Tuning a minibinder against MORN repeat-containing protein 2

The binder covered a surface of strands and connecting loops on MORN repeat-containing protein 2, from Eumetazoa. This face was rich in aromatic and aliphatic side chains, interspersed with histidines and charged groups. The 87-residue minibinder met it mainly through its third helix.

Target sequence, possibly one domain of the protein: MPAPPVLKGVYIFPNGDRYDGEYVMIDGNLQRNGYGTHTTPDGHRYEGQWIADRMLGKGCLTHPSGASYDGEFMDNKFHGRGKYSWPDGSYVMCNFNDNLLNGQGTYVDPRGQAWVGNFNKLQANNLRFVLNMKT

Starting binder: MDKKEIKEIKKLAKEIVKKKGKIDKKFIKKIIKKYDKIYKRLSKKHPSDSPSSALKRLTFSGYKIELIILLILLGSEEEYEELLKNN

The predicted pose of the binder on its target:
């Protein structure tokens, strides 16, 4: 069976959210599917891949604070390889599972100092300071 | 409302780590508990798995990630305290 045709356009939801991108029509309902940008009136923004109305694949989520996640998503969650950045210039690059750090990663603080280790929820193993003064 | 509360808790945790040299795990865990309480309230406010609700929950997950990193850094207390002695 061929997949439904992918359409493209802008849709404004009743709650004020805005979607600009690719979608399909399933039983008369719009489903985000393909590449697109979804924004909220509060300033949340996701730009990336969608499958069946879910963030899945590569994308970038920007919070109203200016913090952002750039990486892989699964089922509307941070999942896989990604980079979480904060407005003060700090960031973490790690694998994520169910929105939490899970695997080998690097945290760089606002001063550019790096810490490398294996992050697992509330713990890190073999965390080592790595001099990264040259940002 | 909720993003301001989260931002203030997050800023407080960072300021405490920066200003003192000896921040214990108990204090950071207390901040994480306040964050989890706010997260639970927002999850009830936005219970569906719609993209709009997911975006708001992911914002909270991001704030929690920063607090967890701060806790992890403090959780390596011997290494962290040694670094503070050498600074």
């Amino acid at each position: 069976m061929p997949a439904p045709p992918v359409l493209k356009g802008v849709y404004i939801f009743p709650n004020g959210d805005r979607y600009d991108g690719e979608y399909v029509m399933i039983d008369g309902n719009l489903q985000r599917n393909g590449y697109g940008t979804h924004t909220t009136p509060d300033g949340h923004r996701y730009e990336g891949q969608w499958i069946a109305d879910r963030m899945l694949g590569k994308g970038c989520l920007t919070h109203p604070s200016g913090a952002s996640y750039d990486g892989e998503f699964m089922d509307n969650k941070f999942h896989g390889r990604g980079k979480y950045s904060w407005p003060d210039g700090s960031y973490v690059m790690c694998n994520f599972n169910d929105n939490l750090l899970n695997g080998q990663g690097t945290y760089v603080d606002p001063r550019g100092q790096a810490w490398v280790g294996n992050f697992n929820k509330l713990q890190a193993n073999n965390l080592r300071f790595v001099l990264n003064m040259k940002t | 409302m909720d993003k301001k509360e989260i931002k203030e808790i997050k800023k407080l945790a960072k300021e405490i780590v920066k200003k003192k040299g000896k921040i214990d795990k108990k204090f950071i865990k207390k901040i994480i508990k306040k964050y989890d309480k706010i997260y639970k309230r927002l999850s009830k406010k936005h219970p569906s798995d719609s993209p709009s609700s997911a975006l708001k929950r992911l914002t909270f997950s991001g704030y929690k990630i920063e607090l967890i990193i701060l806790l992890i850094l403090l959780g390596s207390e011997e290494e962290y305290e040694e670094l503070l002695k050498n600074n």

All structures and outcomes were computed, with no experiment to back them. Each candidate was made from the current lead, the best design up to that point, and replacements always refer to the binder.

1. L55M aside from its neighbor could not be judged here, as the candidate was L55->M/K56->Q, which left predicted affinity about as it was. In the third helix, methionine kept the leucine's contacts with target H38, M55 and L61 and added H44 and Y46. Glutamine lost the lysine's faint touch on target D42 and H44, and binder D49 lost a backbone hydrogen bond to target N76. Gains and losses may have cancelled, and the starting design remained the lead.

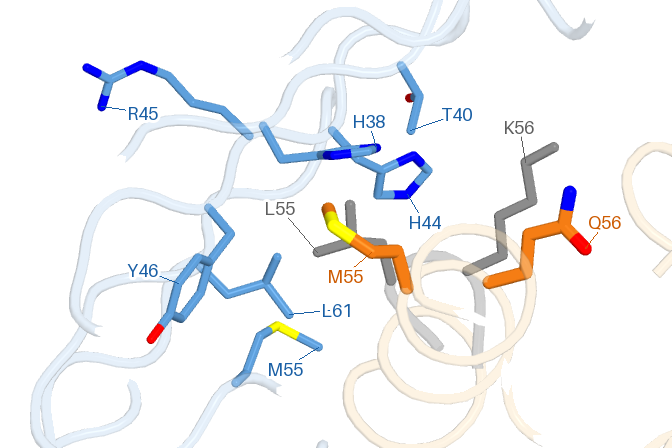
L55->M/K56->Q near target H38, H44, Y46, M55 and L61, with old side chains gray, new ones orange and target residues blue. The close-ups each come from a single predicted structure, whose polar contacts are dashed; the text follows the consensus of the predictions, so the two can differ.

2. On this prediction, G62->Y/I65->L would make binding weaker. Binder G62 had lain close to target H63, F78, Y84 and W86, while binder I65 rested against target F78, W86, F96 and L101. The candidate could not be placed reliably and was dropped. A tyrosine may not fit where glycine sat, but neither replacement was tested alone.

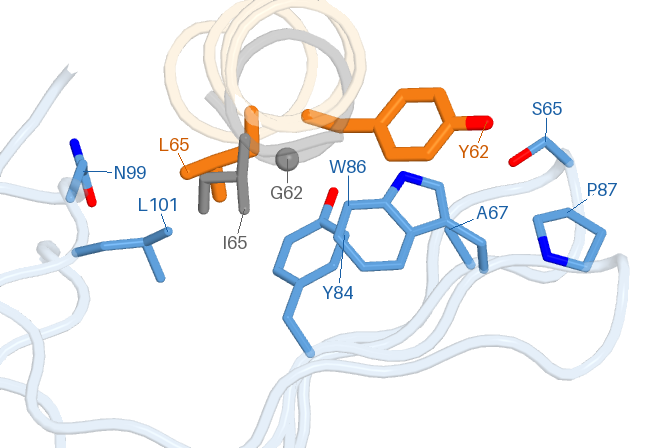
G62->Y/I65->L with target Y84, W86, N99 and L101.

3. Once L55->V was introduced, the modelled interaction persisted essentially unaltered. Valine held on to target M55 and L61 and exchanged H38 for H44. A smaller hydrophobic side chain seemed adequate for this patch, but the lead did not change.

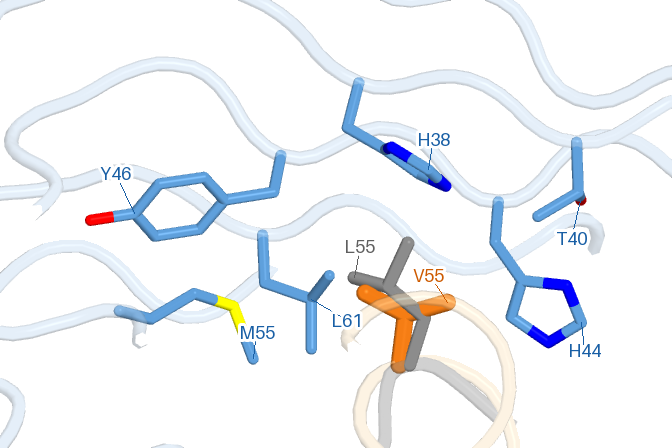
L55->V among target H38, H44, M55 and L61.

4. Our model suggested that I72->E had little effect on recognition of the target. Isoleucine, further along the helix, had packed against target F119, L122, Q123 and A124. Glutamate instead lay against target A124, N125 and L127 and hydrogen-bonded to the backbone of N126 and L127. Polar contacts apparently made up for lost hydrophobic packing, and the replacement was not kept.

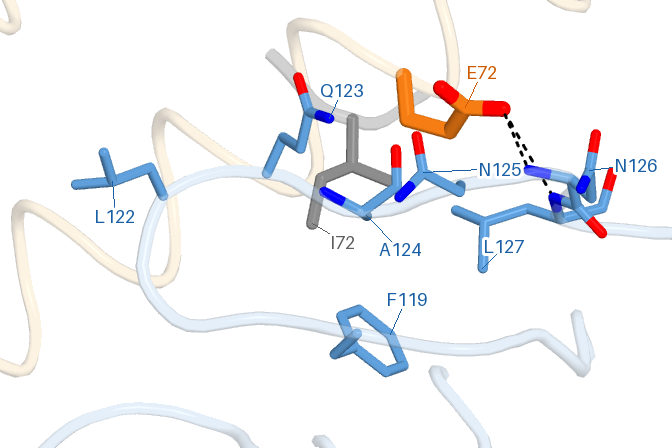
I72->E beside target F119 and the stretch from L122 to L127.

5. What L58->P produced was weaker predicted binding. Leucine had nestled against target L61, K77 and F78, and with proline no dependable arrangement emerged. Proline lacks the backbone amide hydrogen that a helix uses, so it probably disturbed the helix as well as removing packing. Leucine stayed.

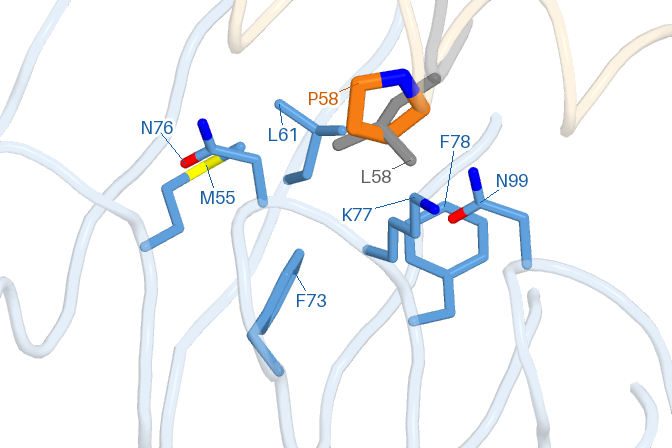
L58->P facing target L61, N76, K77 and F78.

6. With L55->N, computed binding came out weaker than for the current lead. Leucine had touched target H38, M55 and L61, whereas the asparagine candidate had no convincing placement and was discarded. Since methionine and valine were tolerated, the likely problem was burying a polar amide against greasy side chains.

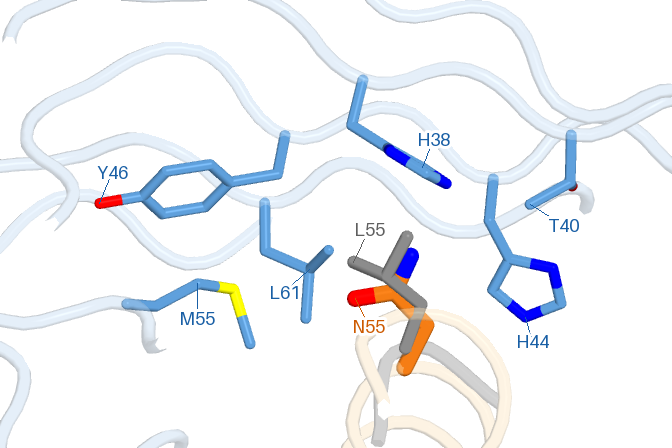
L55->N with target H38, H44, M55 and L61.

7. The pair E66->D/L73->R left predicted affinity roughly unchanged. Aspartate kept the hydrogen bond to target W86 and added one to Y84. Arginine stayed against target Y107 but traded packing on W115 for a salt bridge with D109. Meanwhile, binder D49 lost its links to target R54 and N76, perhaps offsetting the gains. Neither replacement was carried forward.

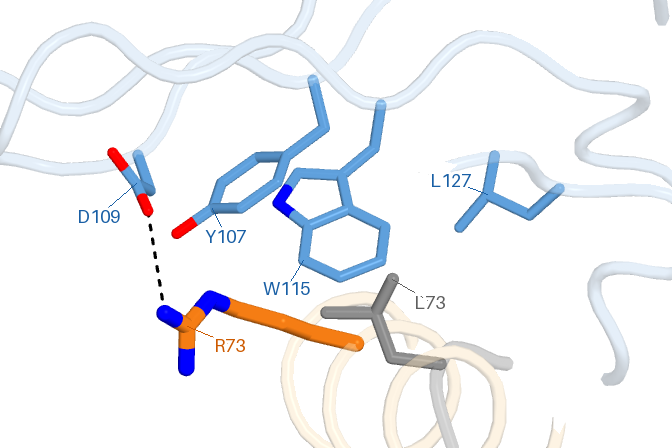
L73->R near target Y107, D109, W115 and L127.

8. According to the prediction, T59->E would make binding stronger. Threonine, in the third helix, had packed against and hydrogen-bonded to target H44 and H63. Glutamate still lay against both, kept the bond to H44 and extended to target P64. Its length may have let it cover more surface while offering a carboxylate to histidine. This candidate became the current lead.

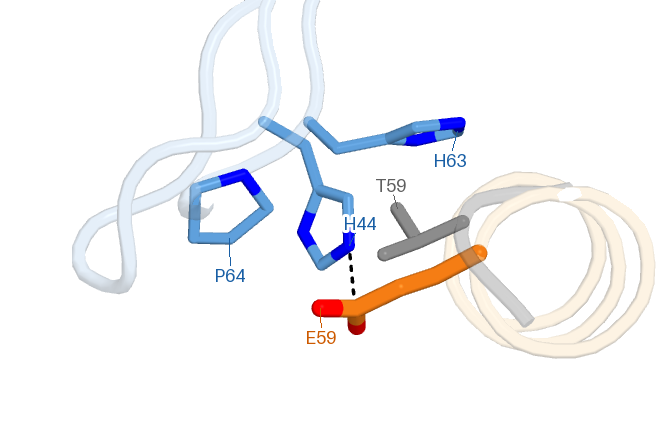
T59->E beside target H44, H63 and P64.

9. After L55->I was introduced, the modelled interaction stayed much the same. In the new lead, leucine touched target H44, M55 and L61, and isoleucine retained these and added H38. Hydrophobic character again seemed to matter more here than exact shape. Leucine was retained.

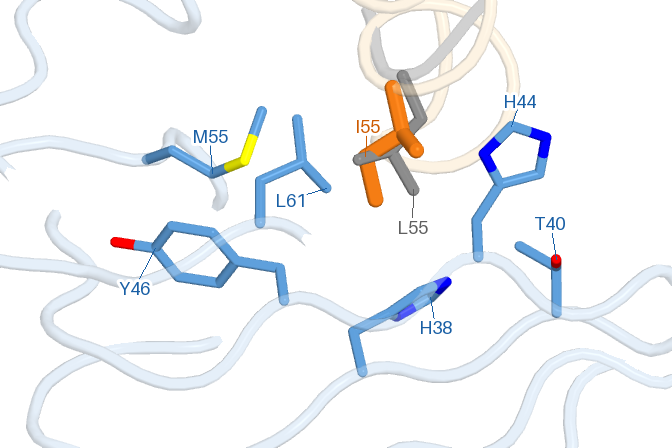
L55->I among target H38, H44, M55 and L61.

10. Our model suggested that E59->I greatly hindered recognition of the target. Glutamate had bonded to target H44 and lain along H63 and P64, but the isoleucine candidate could not be positioned with confidence. Unlike threonine and glutamate, isoleucine has no side-chain group for hydrogen bonding, a plausible reason for the loss. The lead stood.

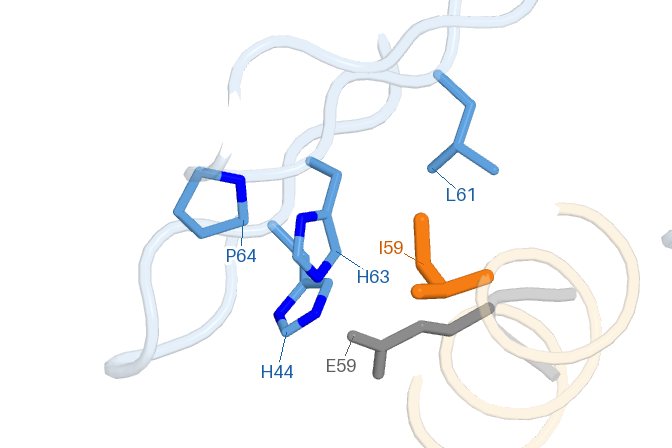
E59->I with target H44, L61, H63 and P64.

11. What S52->Y/E59->N produced in the calculation was weaker binding. Binder S52 had hydrogen-bonded to target D17, and binder E59 to target H44. No trustworthy complex was obtained, and the pair was dropped. Tyrosine may have been too bulky, or asparagine a poor partner for the histidine, but their effects could not be separated.

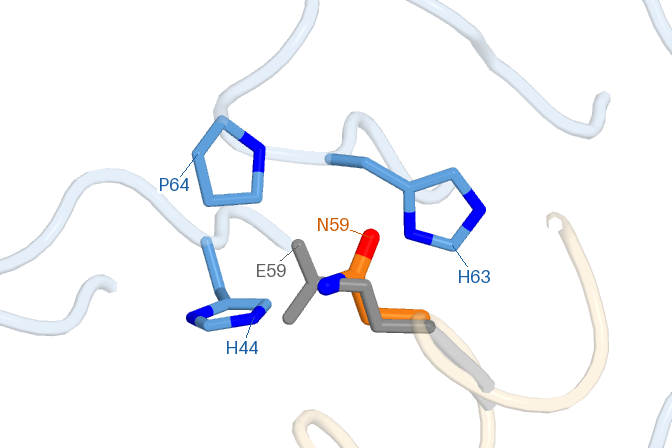
E59->N near target H44, H63 and P64.

12. With K56->S, predicted binding came out about equal to that of the current lead. Lysine had only grazed target D42 and H44, and serine grazed H44 alone, although the binder shifted on the surface. The lysine apparently contributed little at this stage, and the lead was unchanged.

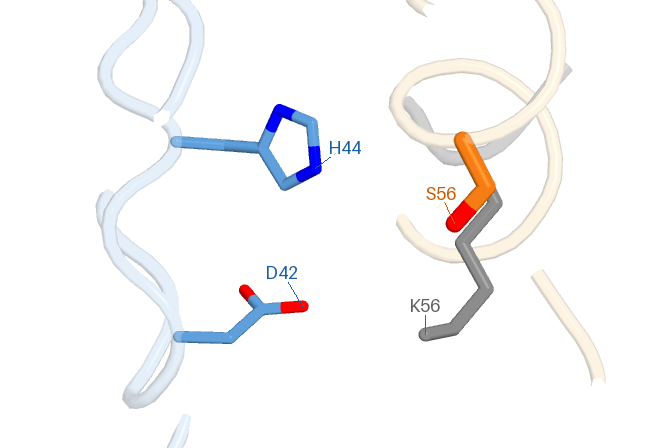
K56->S beside target D42 and H44.

13. The pair D49->N/E59->S sharply weakened predicted affinity. Binder D49, in the loop before the third helix, had made a salt bridge with target R54 and a backbone hydrogen bond to target N76, while binder E59 engaged target H44, H63 and P64. The candidate had no reliable placement and was set aside. Serine may have been too small to stand in for glutamate, though this pair alone could not assign the blame.

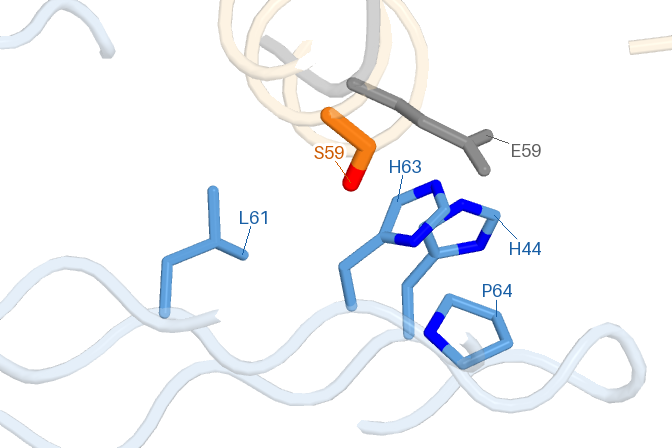
E59->S with target H44, L61, H63 and P64.

14. On this prediction, D49->V would make binding hardly any different. Valine gave up the aspartate's contacts with target R54 and N76, but also removed a negative charge close to target D75. Relief of that repulsion may have balanced the loss, or the salt bridge may have been worth little. Valine was not adopted.

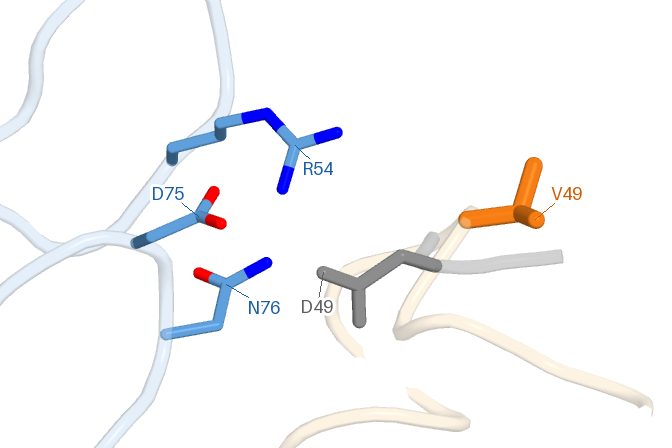
D49->V near target R54, D75 and N76.

15. Once S76->N was introduced, the modelled interaction strengthened greatly. Serine, late in the third helix, had just brushed target L127, and asparagine made no lasting contact. Elsewhere, target L101 changed its packing partner from binder I69 to binder I65. These contacts did not explain so large a gain. The candidate became the current lead, carrying T59->E/S76->N.

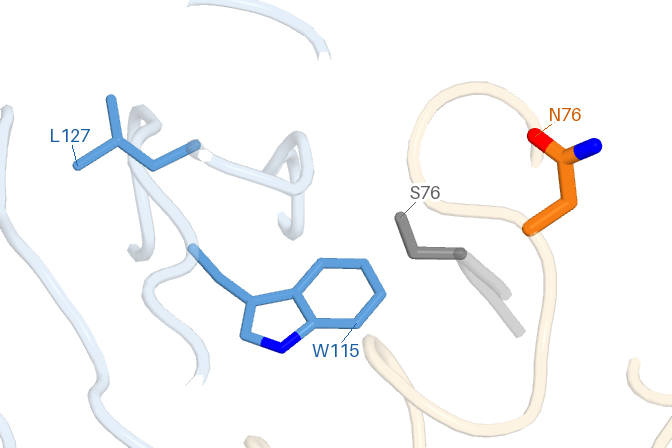
S76->N with target W115 and L127.

16. Our model suggested that L84->E hindered recognition of the target. Neither side chain, near the binder's C-terminus, touched the target consistently, but a salt bridge that binder K56 made with target D42 in the current lead disappeared. The effect may have been indirect, as local contacts offered no explanation. Leucine stayed.

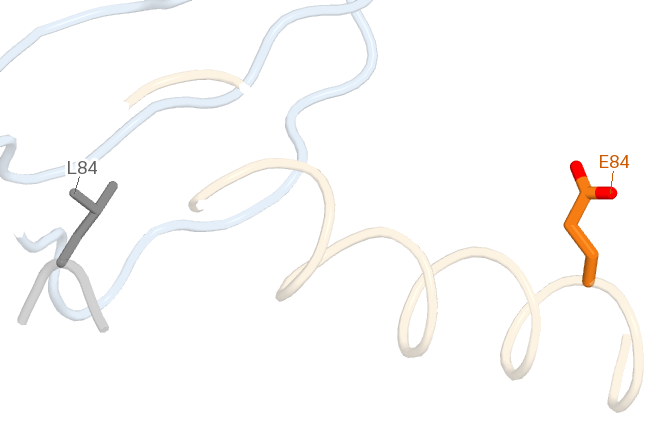
L84->E, with the old binder laid onto the new pose and no target residue near enough to draw.

17. What D49->N/G75->I produced was tighter predicted binding. Asparagine still leaned on target R54, without the salt bridge or the backbone bond to target N76. Isoleucine lightly touched target L122, where glycine had made no steady contact. Target L122 also gained packing from binder I28, in the second helix, and a backbone hydrogen bond with binder N76, while losing binder I68. A better fit around that loop may have helped, but neither replacement could be credited alone. Both entered the lead, which hinted that E59->S had been the costlier part of candidate 13.

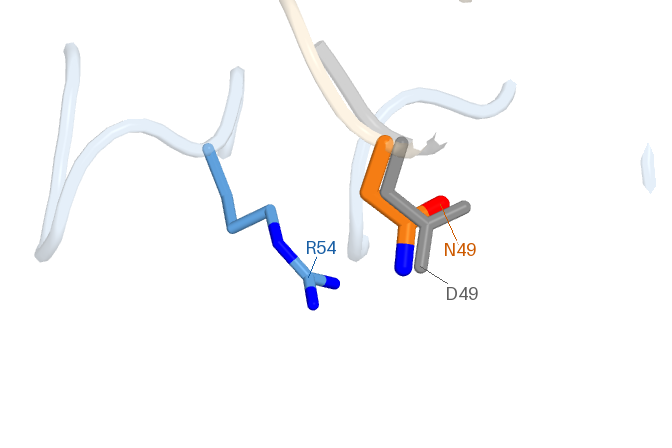
D49->N beside target R54.

18. With K64->R, computed binding came out weaker than for the current lead. Both side chains reached from the third helix to target L100, and binder I68 even gained a contact with target L101. The contacts did not account for the decline, and lysine was kept.

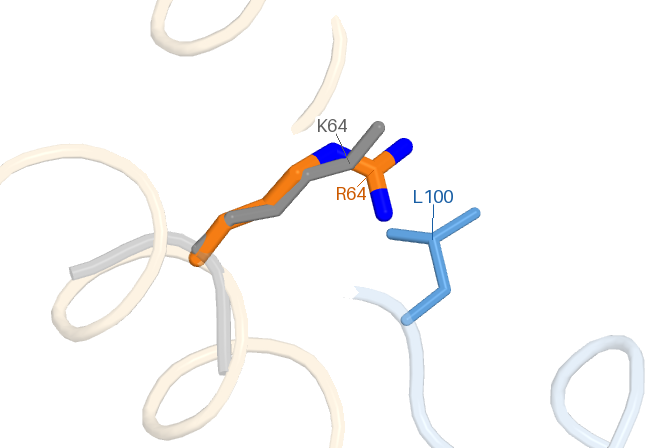
K64->R next to target L100.

The best design overall was candidate 17, carrying D49->N/T59->E/G75->I/S76->N. It was predicted to bind far better than the starting design, and its interface was modelled with confidence.

Final binder: MDKKEIKEIKKLAKEIVKKKGKIDKKFIKKIIKKYDKIYKRLSKKHPSNSPSSALKRLEFSGYKIELIILLILLINEEEYEELLKNN

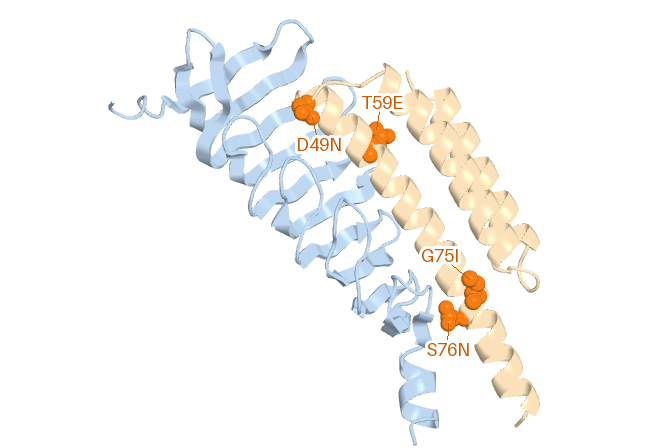
The whole final complex, with the target pale blue, the binder pale orange and side chains that differ from the start as orange spheres.

The predictions favored a long helix presenting hydrophobic side chains to the target's strands. Binder L55 and L58 covered the patch around target M55, L61 and F78, while binder I65, I69, I72 and L73 followed the aromatic surface that included target W86, F96, Y107, W115 and F119. Position 55 accepted leucine, methionine, valine or isoleucine, and position 72 tolerated a glutamate that found backbone partners.

Among polar positions, the predictions favored glutamate at binder 59, beside target H44 and H63, and asparagine at binder 76, which in the final complex hydrogen-bonded to the backbone of target L122 and A124. Asparagine at binder 49 and isoleucine at 75 were favored as a pair, and the salt bridge to target R54 appeared dispensable.

In the binder, the predictions argued against asparagine at 55, proline at 58, isoleucine at 59, arginine at 64 and glutamate at 84, where leucine ultimately rested on target F129. They also disfavored G62->Y/I65->L, S52->Y/E59->N and D49->N/E59->S, each judged only as a pair.